User: An arginine on a loop of the urease accessory protein UreE, from Halobacteria, lies in the site this antibody Fv is modelled against. How do the two fit together?

Target: MADRIASDTESVATHRLTIETVGRTSRPRLELPAELDLEAGDVVRLTLDGGEYHARVESNLDGALELRGAFDNTRLARSDDGEDRLAAWVDDSGVDPGRSVLLDVLTEGYHYGLREPGERVVYTARDPPDDSLSRIADSLEE

Starting Fv: VH: QVQLVQSGAEVKKPGASVKVSCKAFGYTFTDYFYHWVRQAPGQGLEWVGWISPADGITRYAQKFQGRVTMTRDTSISTAYMELSRLRSDDTAVYYCARGIKPGSYAPGSWGQGTMVTVSS VL: DIQMTQSPSSVSASVGDRVTIACQASQYIDEELNWYQQRPGKAPQLLIYAADRLHSGVPSRFSGSGSGTDFTLTINSLQPEDFATYYCQQYGQLPYTFGGGTKLEIK

Predicted structure:
């Protein structure tokens, strides 16, 4: 209820991304804008086509961040194992390389949505786990 | 089979209101957006606004803000557009159009149109 | 508001000809553009959506191209039923404005 948010709500930041491919393969990748608060190795929650998946943030040789796949859980996202839901979505949607897609920021650093331009999506936004336990652990070490 | 059936022609005096209906057949009404577009005699097309029947959210062209209200009745799969304080330059055919697919803002299938004539 | 400028406003052509219609947006709209056909006295019908995607049931002689601000509808090998008015429409930014139309007439 408090977590439902539409892609066209004023508080939702939206970024245009371009679908790219590697060589002659059709495996998609999405370069992320520099202003996102993410680091290589982060795993984010990614909503696409009504499903919630997990994607690892990767770095290219130029230092730009990108997404190269989306998977059913965090473990699969870290190992690049299982069905790639991002590739499936690109194939099913007919979103060709070079076309734009939209990245909606649902919870900065944690949860994002992906949609075709000209579509409205209503998401269930998620928050990261409470990190107060982490602060307690840090205080105990020193 | 997509089909949109609109209410019949209306003749109104300046200052009155008109409410046009658009009934959907053959699909789940609440999955799509419904646009309203008008066309004055011999003129081009002008977008009025859209409604999302699932949550009742609307967006209107600024030109119509304050005079147009779009509503729906999900129990009978019907979208409505009401235009108030009518002027002679509101004389037009009013079309409803469904989005091309669920969640899409792009108008796809069109109703047959409803002629609204505003004259003294 | 984004203005959509169509050219030409009218064109005369013969059955079998190839016709190209241009549409220019006053601001960047990526690929969020539709093309419609309207026959006299009828509702518009969608031909092309997302700039270059052919709508279901539309003959393959119709094609669309372009992105950003410049878009083209091409009709190859005109048929008698193609003599109508054609409109572009952007849906990248509210309000979703239409071009002024291009009337395609038989020569």
């Amino acid at each position: 209820m408090a977590d439902r948010i539409a892609s066209d709500t004023e508080s939702v930041a939206t970024h245009r991304l371009t679908i790219e491919t590697v060589g002659r393969t059709s495996r998609p990748r999405l370069e992320l804008p520099a202003e996102l608060d993410l680091e290589a190795g982060d795993v984010v929650r990614l909503t696409l086509d009504g499903g919630e998946y997990h994607a690892r943030v990767e770095s290219n040789l130029d230092g730009a961040l990108e997404l190269r796949g989306a998977f059913d859980n965090t473990r699969l996202a870290r190992s690049d194992d299982g069905e790639d839901r991002l590739a499936a979505w690109v194939d099913d949607s007919g979103v060709d390389p070079g076309r734009s897609v939209l990245l909606d920021v649902l919870t900065e650093g944690y949860h994002y949505g992906l949609r075709e331009p000209g579509e409205r999506v209503v998401y269930t936004a998620r928050d990261p786990p409470d990190d107060s336990l982490s602060r307690i652990a840090d205080s105990l070490e020193e | 089979q997509v089909q949109l059936v609109q209410s019949g022609a209306e003749v109104k005096k300046p200052g009155a209101s008109v409410k046009v209906s658009c009934k959907a057949f053959g699909y789940t009404f609440t999955d799509y957006f419904y646009h309203w577009v008008r066309q004055a005699p011999g003129q081009g097309l002008e977008w009025v606004g859209w409604i999302s029947p699932a949550d009742g959210i609307t967006r209107y062209a600024q030109k119509f803000q304050g005079r147009v209200t779009m509503t729906r009745d999900t129990s009978i799969s019907t979208a409505y557009m009401e235009l108030s304080r009518l002027r002679s330059d509101d004389t037009a055919v009013y079309y409803c159009a469904r989005g091309i697919k669920p969640g899409s803002y792009a108008p796809g299938s069109w109703g047959q149109g409803t002629m609204v004539t505003v004259s003294s | 508001d984004i203005q959509m400028t169509q050219s030409p406003s009218s064109v005369s052509a013969s059955v079998g000809d190839r016709v190209t219609i241009a549409c220019q947006a006053s601001q960047y709209i990526d690929e969020e553009l539709n093309w419609y056909q309207q026959r006299p006295g009828k509702a518009p019908q969608l031909l092309i959506y997302a700039a270059d995607r052919l709508h279901s049931g539309v003959p393959s002689r119709f094609s669309g191209s372009g992105s950003g601000t410049d878009f083209t509808l091409t009709i190859n090998s005109l048929q008698p039923e193609d003599f109508a008015t054609y409109y572009c429409q952007q849906y990248g930014q509210l309000p979703y404005t239409f071009g002024g139309g291009t009337k395609l007439e038989i020569k």

Reply: That arginine, R120, meets heavy F33, D55, G103 and Y105, while the light chain reaches the target's R16, R99 and the stretch from E116 to G118. All structures and outcomes here are computed, not measured, and real binding may differ. Numbering is sequential along each chain; antibody residues are marked heavy or light, and the rest are the target's.

User: Rate heavy Y105D with light E31K: helps, hurts, or neutral?

Reply: It hurts predicted binding badly, so the start remains the current lead. Heavy Y105 in CDR-H3 lies against G118, E119 and R120, and light E31 in CDR-L1 against R99. The mutant cannot be placed reliably, so repulsion from E119 and R99 is only a possible explanation.

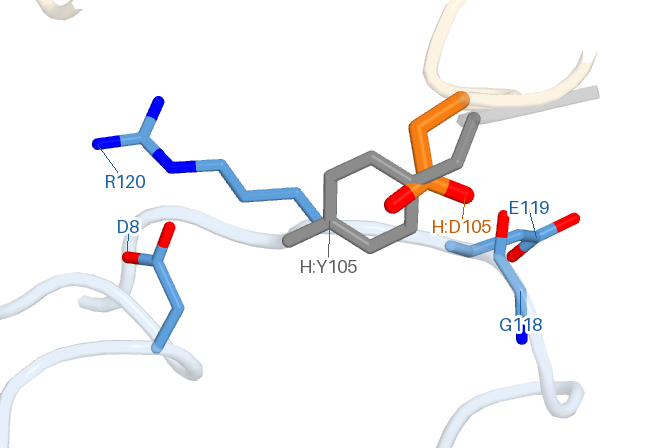
Heavy Y105D overlaid on the earlier pose near D8, G118, E119 and R120, with the old side chain gray, the new orange and target residues blue. The close-ups each come from a single predicted structure, whose polar contacts are dashed; the text goes by what most predictions agree on, which may be fewer bonds.

User: Would light D30Y be preferred over the current lead?

Reply: Yes, it is predicted to bind better and becomes the current lead. This CDR-L1 position trades a salt bridge with R16 and a hydrogen bond to S100 for packing against R16, whose flat guanidinium group may suit an aromatic ring. Light E31 gains a salt bridge with R99, though hydrogen bonds to the G94 and G118 backbones go.

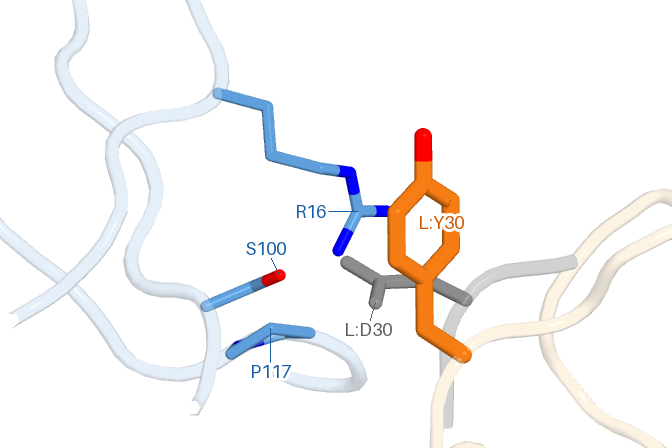
Light D30Y with R16, S100 and P117.

User: Does heavy W50N with heavy G103Q give the target a stronger partner?

Reply: No, a weaker one is expected. Heavy W50 in CDR-H2 rests against R120, and asparagine loses that contact. Heavy Q103 in CDR-H3 keeps glycine's backbone hydrogen bond with R120, so the missing ring is the likelier cause.

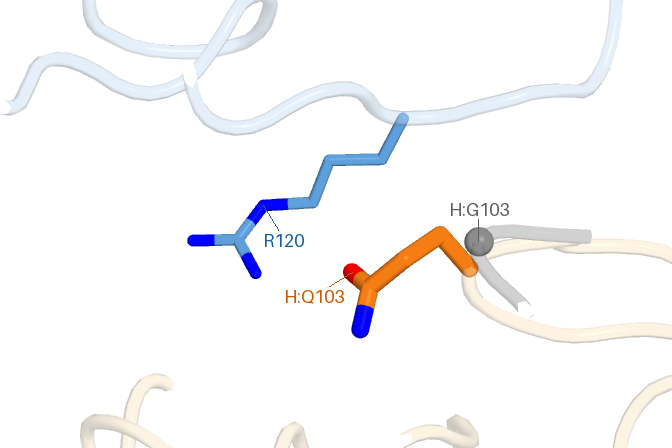
Heavy G103Q beside R120.

User: How does heavy I57V with heavy A106I rate?

Reply: It helps greatly in the prediction, and both substitutions carry forward. Heavy V57 in CDR-H2 settles against R120, which isoleucine only grazes. In CDR-H3, heavy I106 reaches G118 where alanine has no stable contact, and heavy S104 gains a hydrogen bond to the G118 backbone. A closer fit around this loop probably helps, but neither substitution is tested alone.

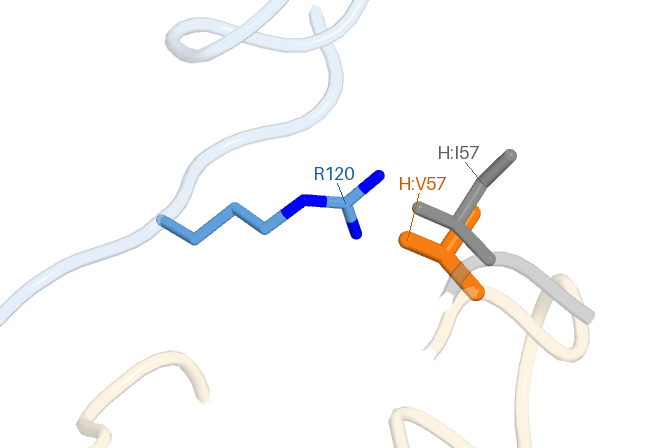
Heavy I57V beside R120.

User: Would heavy S52K with light D52Y be preferred?

Reply: No, the current lead is predicted to bind far better. Heavy S52 in CDR-H2 only brushes R120; lysine pairs with D8 but brings positive charge beside R120, which loses its contacts with heavy W50, D55 and V57. In CDR-L2, light Y52 exchanges the R99 salt bridge for packing against D96 and R99 and hydrogen bonds to the G94 and D96 backbones. The disruption around R120 plausibly dominates.

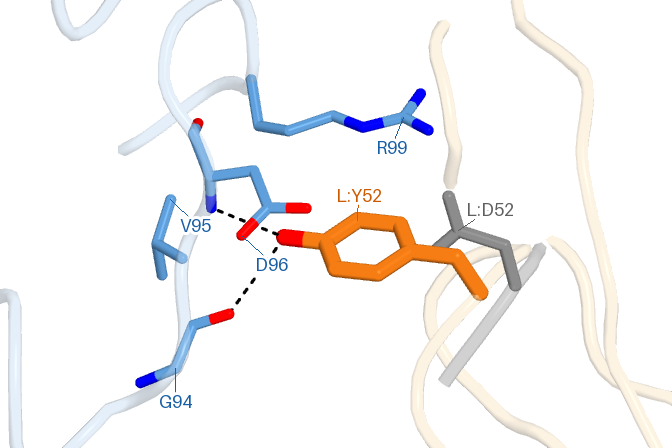
Light D52Y with G94, V95, D96 and R99.

User: Could you check whether light A51S with light D52Y makes a stronger partner?

Reply: It makes an equivalent one in the model, so the current lead stays. Light position 51 in CDR-L2 holds no lasting contact either way. Light Y52 lies against D96 and R99 and hydrogen-bonds to the D96 backbone, apparently offsetting the lost salt bridge.

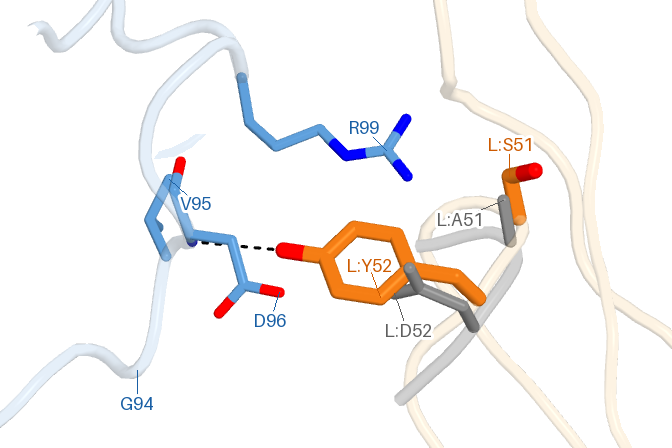
Light D52Y and light A51S with G94, V95, D96 and R99.

User: Does heavy D55S with light D52Y help, hurt, or neither?

Reply: It hurts predicted binding severely. Serine in CDR-H2 gives up the salt bridge with R120, heavy W50 and V57 lose that arginine too, and heavy R59 parts from D8. Light Y52 makes the same contacts as in the previous, neutral mutant, which points to heavy D55S.

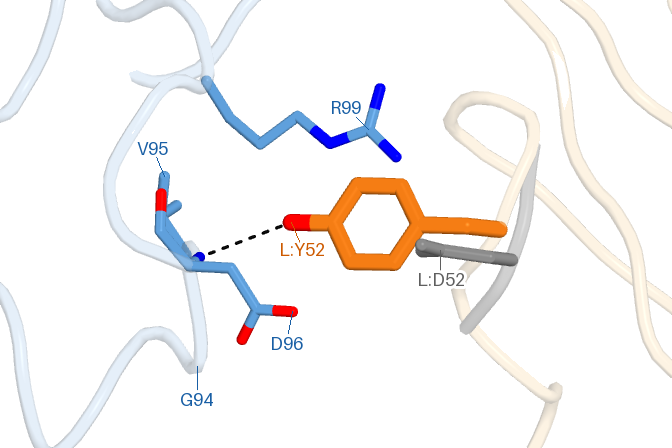
Light D52Y near G94, V95, D96 and R99.

User: Would heavy W50E with light Y30I engage the target better?

Reply: No, the current lead is expected to bind far better. The mutant removes the rings lying against R120 and R16. It has no dependable pose, so contacts cannot show which loss matters more.

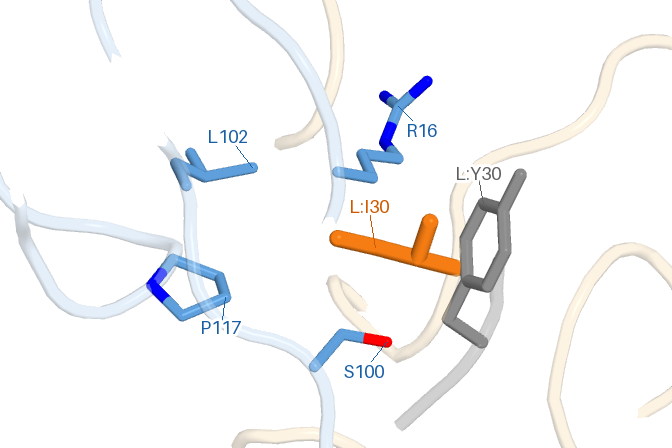
Light Y30I with R16, S100, L102 and P117.

User: Is the mutant with heavy K101R and light E31Q a stronger partner?

Reply: No, it is modelled as equivalent and is not kept. Arginine in CDR-H3 preserves lysine's salt bridges with E116 and E119, and light Q31 still leans on R99. Only the heavy S104 hydrogen bond to G118 goes.

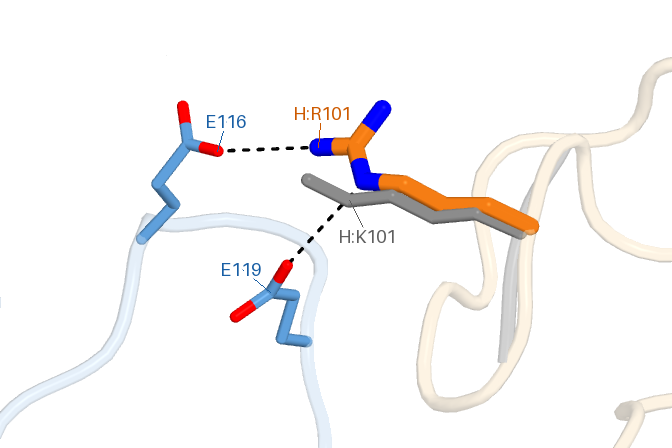
Heavy K101R with E116 and E119.

User: Rate light E31Q with light A50Q.

Reply: It hurts, by prediction. Light Q50 in CDR-L2 keeps its backbone hydrogen bond to R99 and adds a bond to E116, but light R53 loses its E116 salt bridge and heavy I106 leaves G118. Light Q31 still meets R99 as in the previous mutant, so bulk at light position 50 is the suspect.

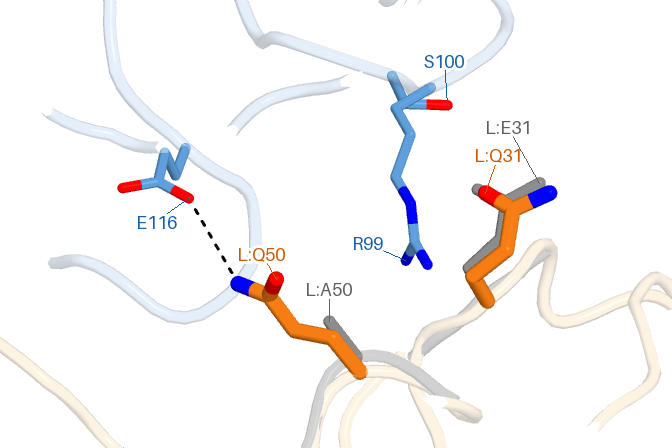
Light E31Q and light A50Q with R99, S100 and E116.

User: Would heavy K101S with light E31Y be preferred?

Reply: No; neither it nor the current lead is predicted to bind better. Serine forfeits the salt bridges with E116 and E119, and heavy S104 and I106 lose G118. Light Y31 stays against R99 and adds P117 packing and a hydrogen bond to the S100 backbone. Either that compensates, or the bridges contribute little.

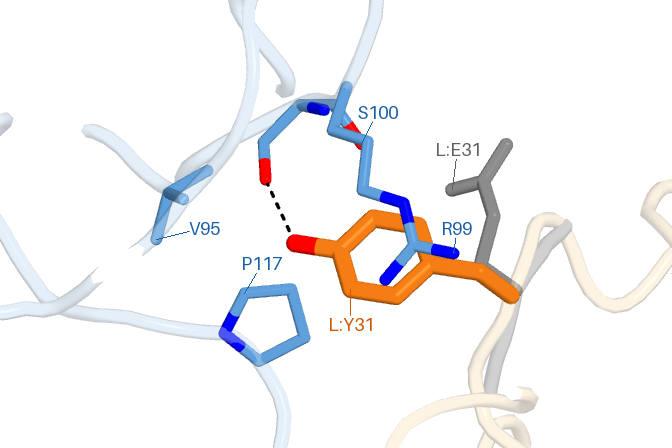
Light E31Y with V95, R99, S100 and P117.

User: Does heavy Y105L with light G92Y make a stronger partner?

Reply: Yes, a stronger one is predicted, and it becomes the current lead. Heavy L105 keeps the backbone hydrogen bond with G118 and the R120 contact, but no longer lies against G118 or E119. Light Y92 in CDR-L3 just reaches R16, where glycine has no stable contact. Since heavy S104 and I106 also lose G118, the contacts do not readily explain the gain.

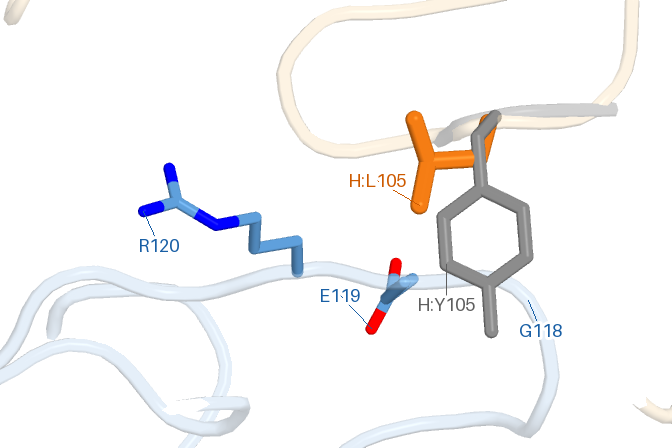
Heavy Y105L with G118, E119 and R120.

User: Light Y30G with light D52K: helps, hurts, or neutral?

Reply: It hurts computed binding. Glycine removes the ring against R16, and lysine loses the R99 salt bridge without finding a partner in nearby D96. Either loss could be responsible.

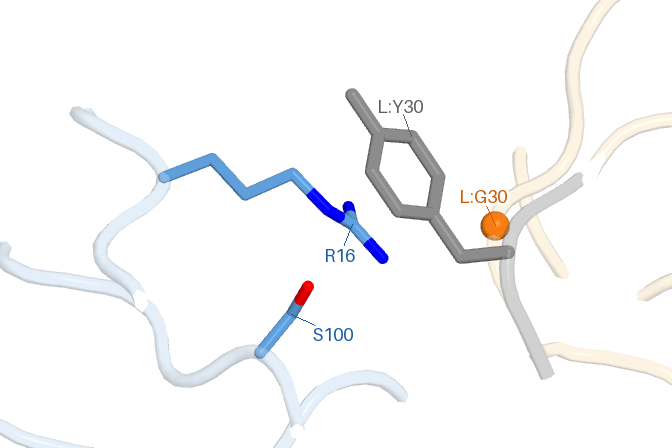
Light Y30G with R16 and S100.

User: Would heavy S52M with heavy G103R be preferred?

Reply: No; predicted binding is about equal, and the current lead stays. Heavy R103 keeps the backbone bond with R120, pairs with D49 and touches V121. However, heavy positions 52, 55 and 57 lose their R120 contacts, and light R53 its bridge with E116. Gains and losses may cancel.

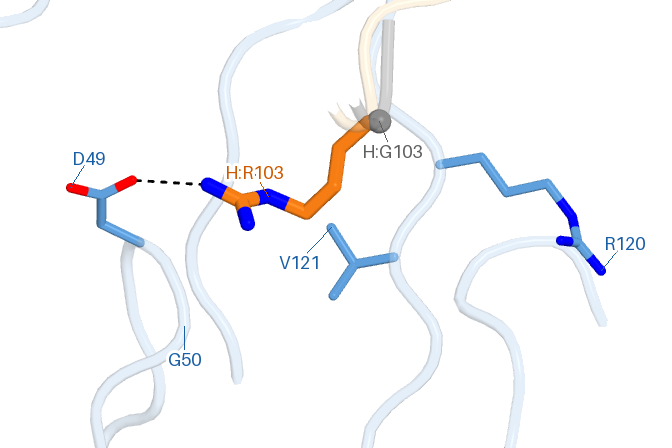
Heavy G103R with D49, G50, R120 and V121.

User: Could you check whether heavy G103N with light D52Y gives a stronger partner?

Reply: An equivalent one is expected, so neither substitution is kept. Asparagine retains the R120 backbone bond and adds contact with V121. Light Y52 again swaps the R99 salt bridge for packing and a bond to the D96 backbone, also removing a negative charge beside D96.

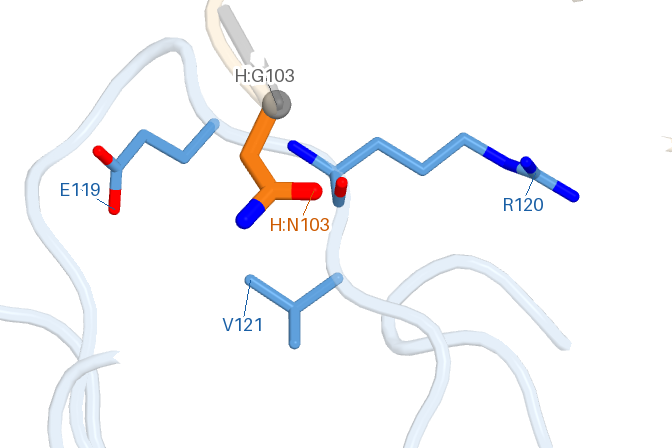
Heavy G103N with E119, R120 and V121.

User: How does heavy S52T with light A50V rate?

Reply: It hurts in the model. Threonine, like serine, only skims R120, yet the heavy D55 salt bridge disappears. Light V50 loses alanine's backbone hydrogen bond to R99. Branched side chains may crowd both spots, though their effects are not separated.

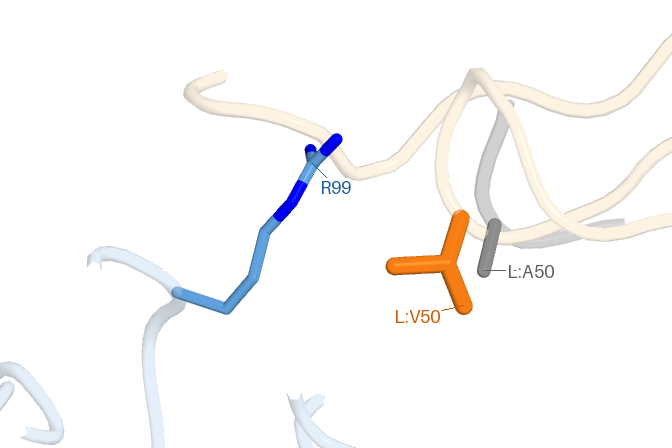
Light A50V beside R99.

User: Which design comes out best overall?

Reply: The one carrying heavy I57V, A106I and Y105L with light D30Y and G92Y. It is predicted to bind far better than the start, with a confidently modelled interface.

Its sequence: VH: QVQLVQSGAEVKKPGASVKVSCKAFGYTFTDYFYHWVRQAPGQGLEWVGWISPADGVTRYAQKFQGRVTMTRDTSISTAYMELSRLRSDDTAVYYCARGIKPGSLIPGSWGQGTMVTVSS VL: DIQMTQSPSSVSASVGDRVTIACQASQYIYEELNWYQQRPGKAPQLLIYAADRLHSGVPSRFSGSGSGTDFTLTINSLQPEDFATYYCQQYYQLPYTFGGGTKLEIK

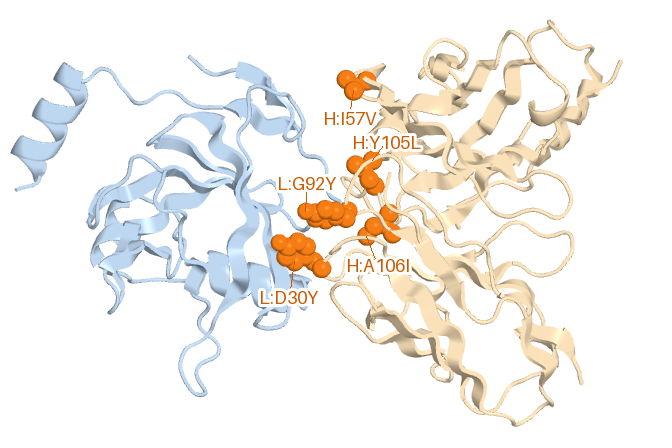
The final complex, with the target pale blue, the antibody pale orange and side chains that differ from the start as orange spheres.

User: What does this target want from a binder?

Reply: The predictions favor enclosing R120 with aromatic heavy F33 and W50, acidic heavy D55, and aliphatic heavy V57 and L105. Heavy positions 103 and 105 hold the same loop through backbone hydrogen bonds, which may be why their side chains have some freedom. Heavy I106 and light Y92 belong to favored pairs, but their own contributions are uncertain.

On the light chain, the predictions favor an aromatic ring at position 30 against R16, a small residue at 50, and aspartate or tyrosine at 52 beside R99. Light position 31 and heavy position 101 tolerate change in the combinations tried.

They disfavor removing heavy W50 or D55, placing lysine at heavy 52 or at light 31 or 52 near the target's arginines, putting aspartate at heavy 105, and enlarging light A50. Each of these cautions is inferred from paired substitutions.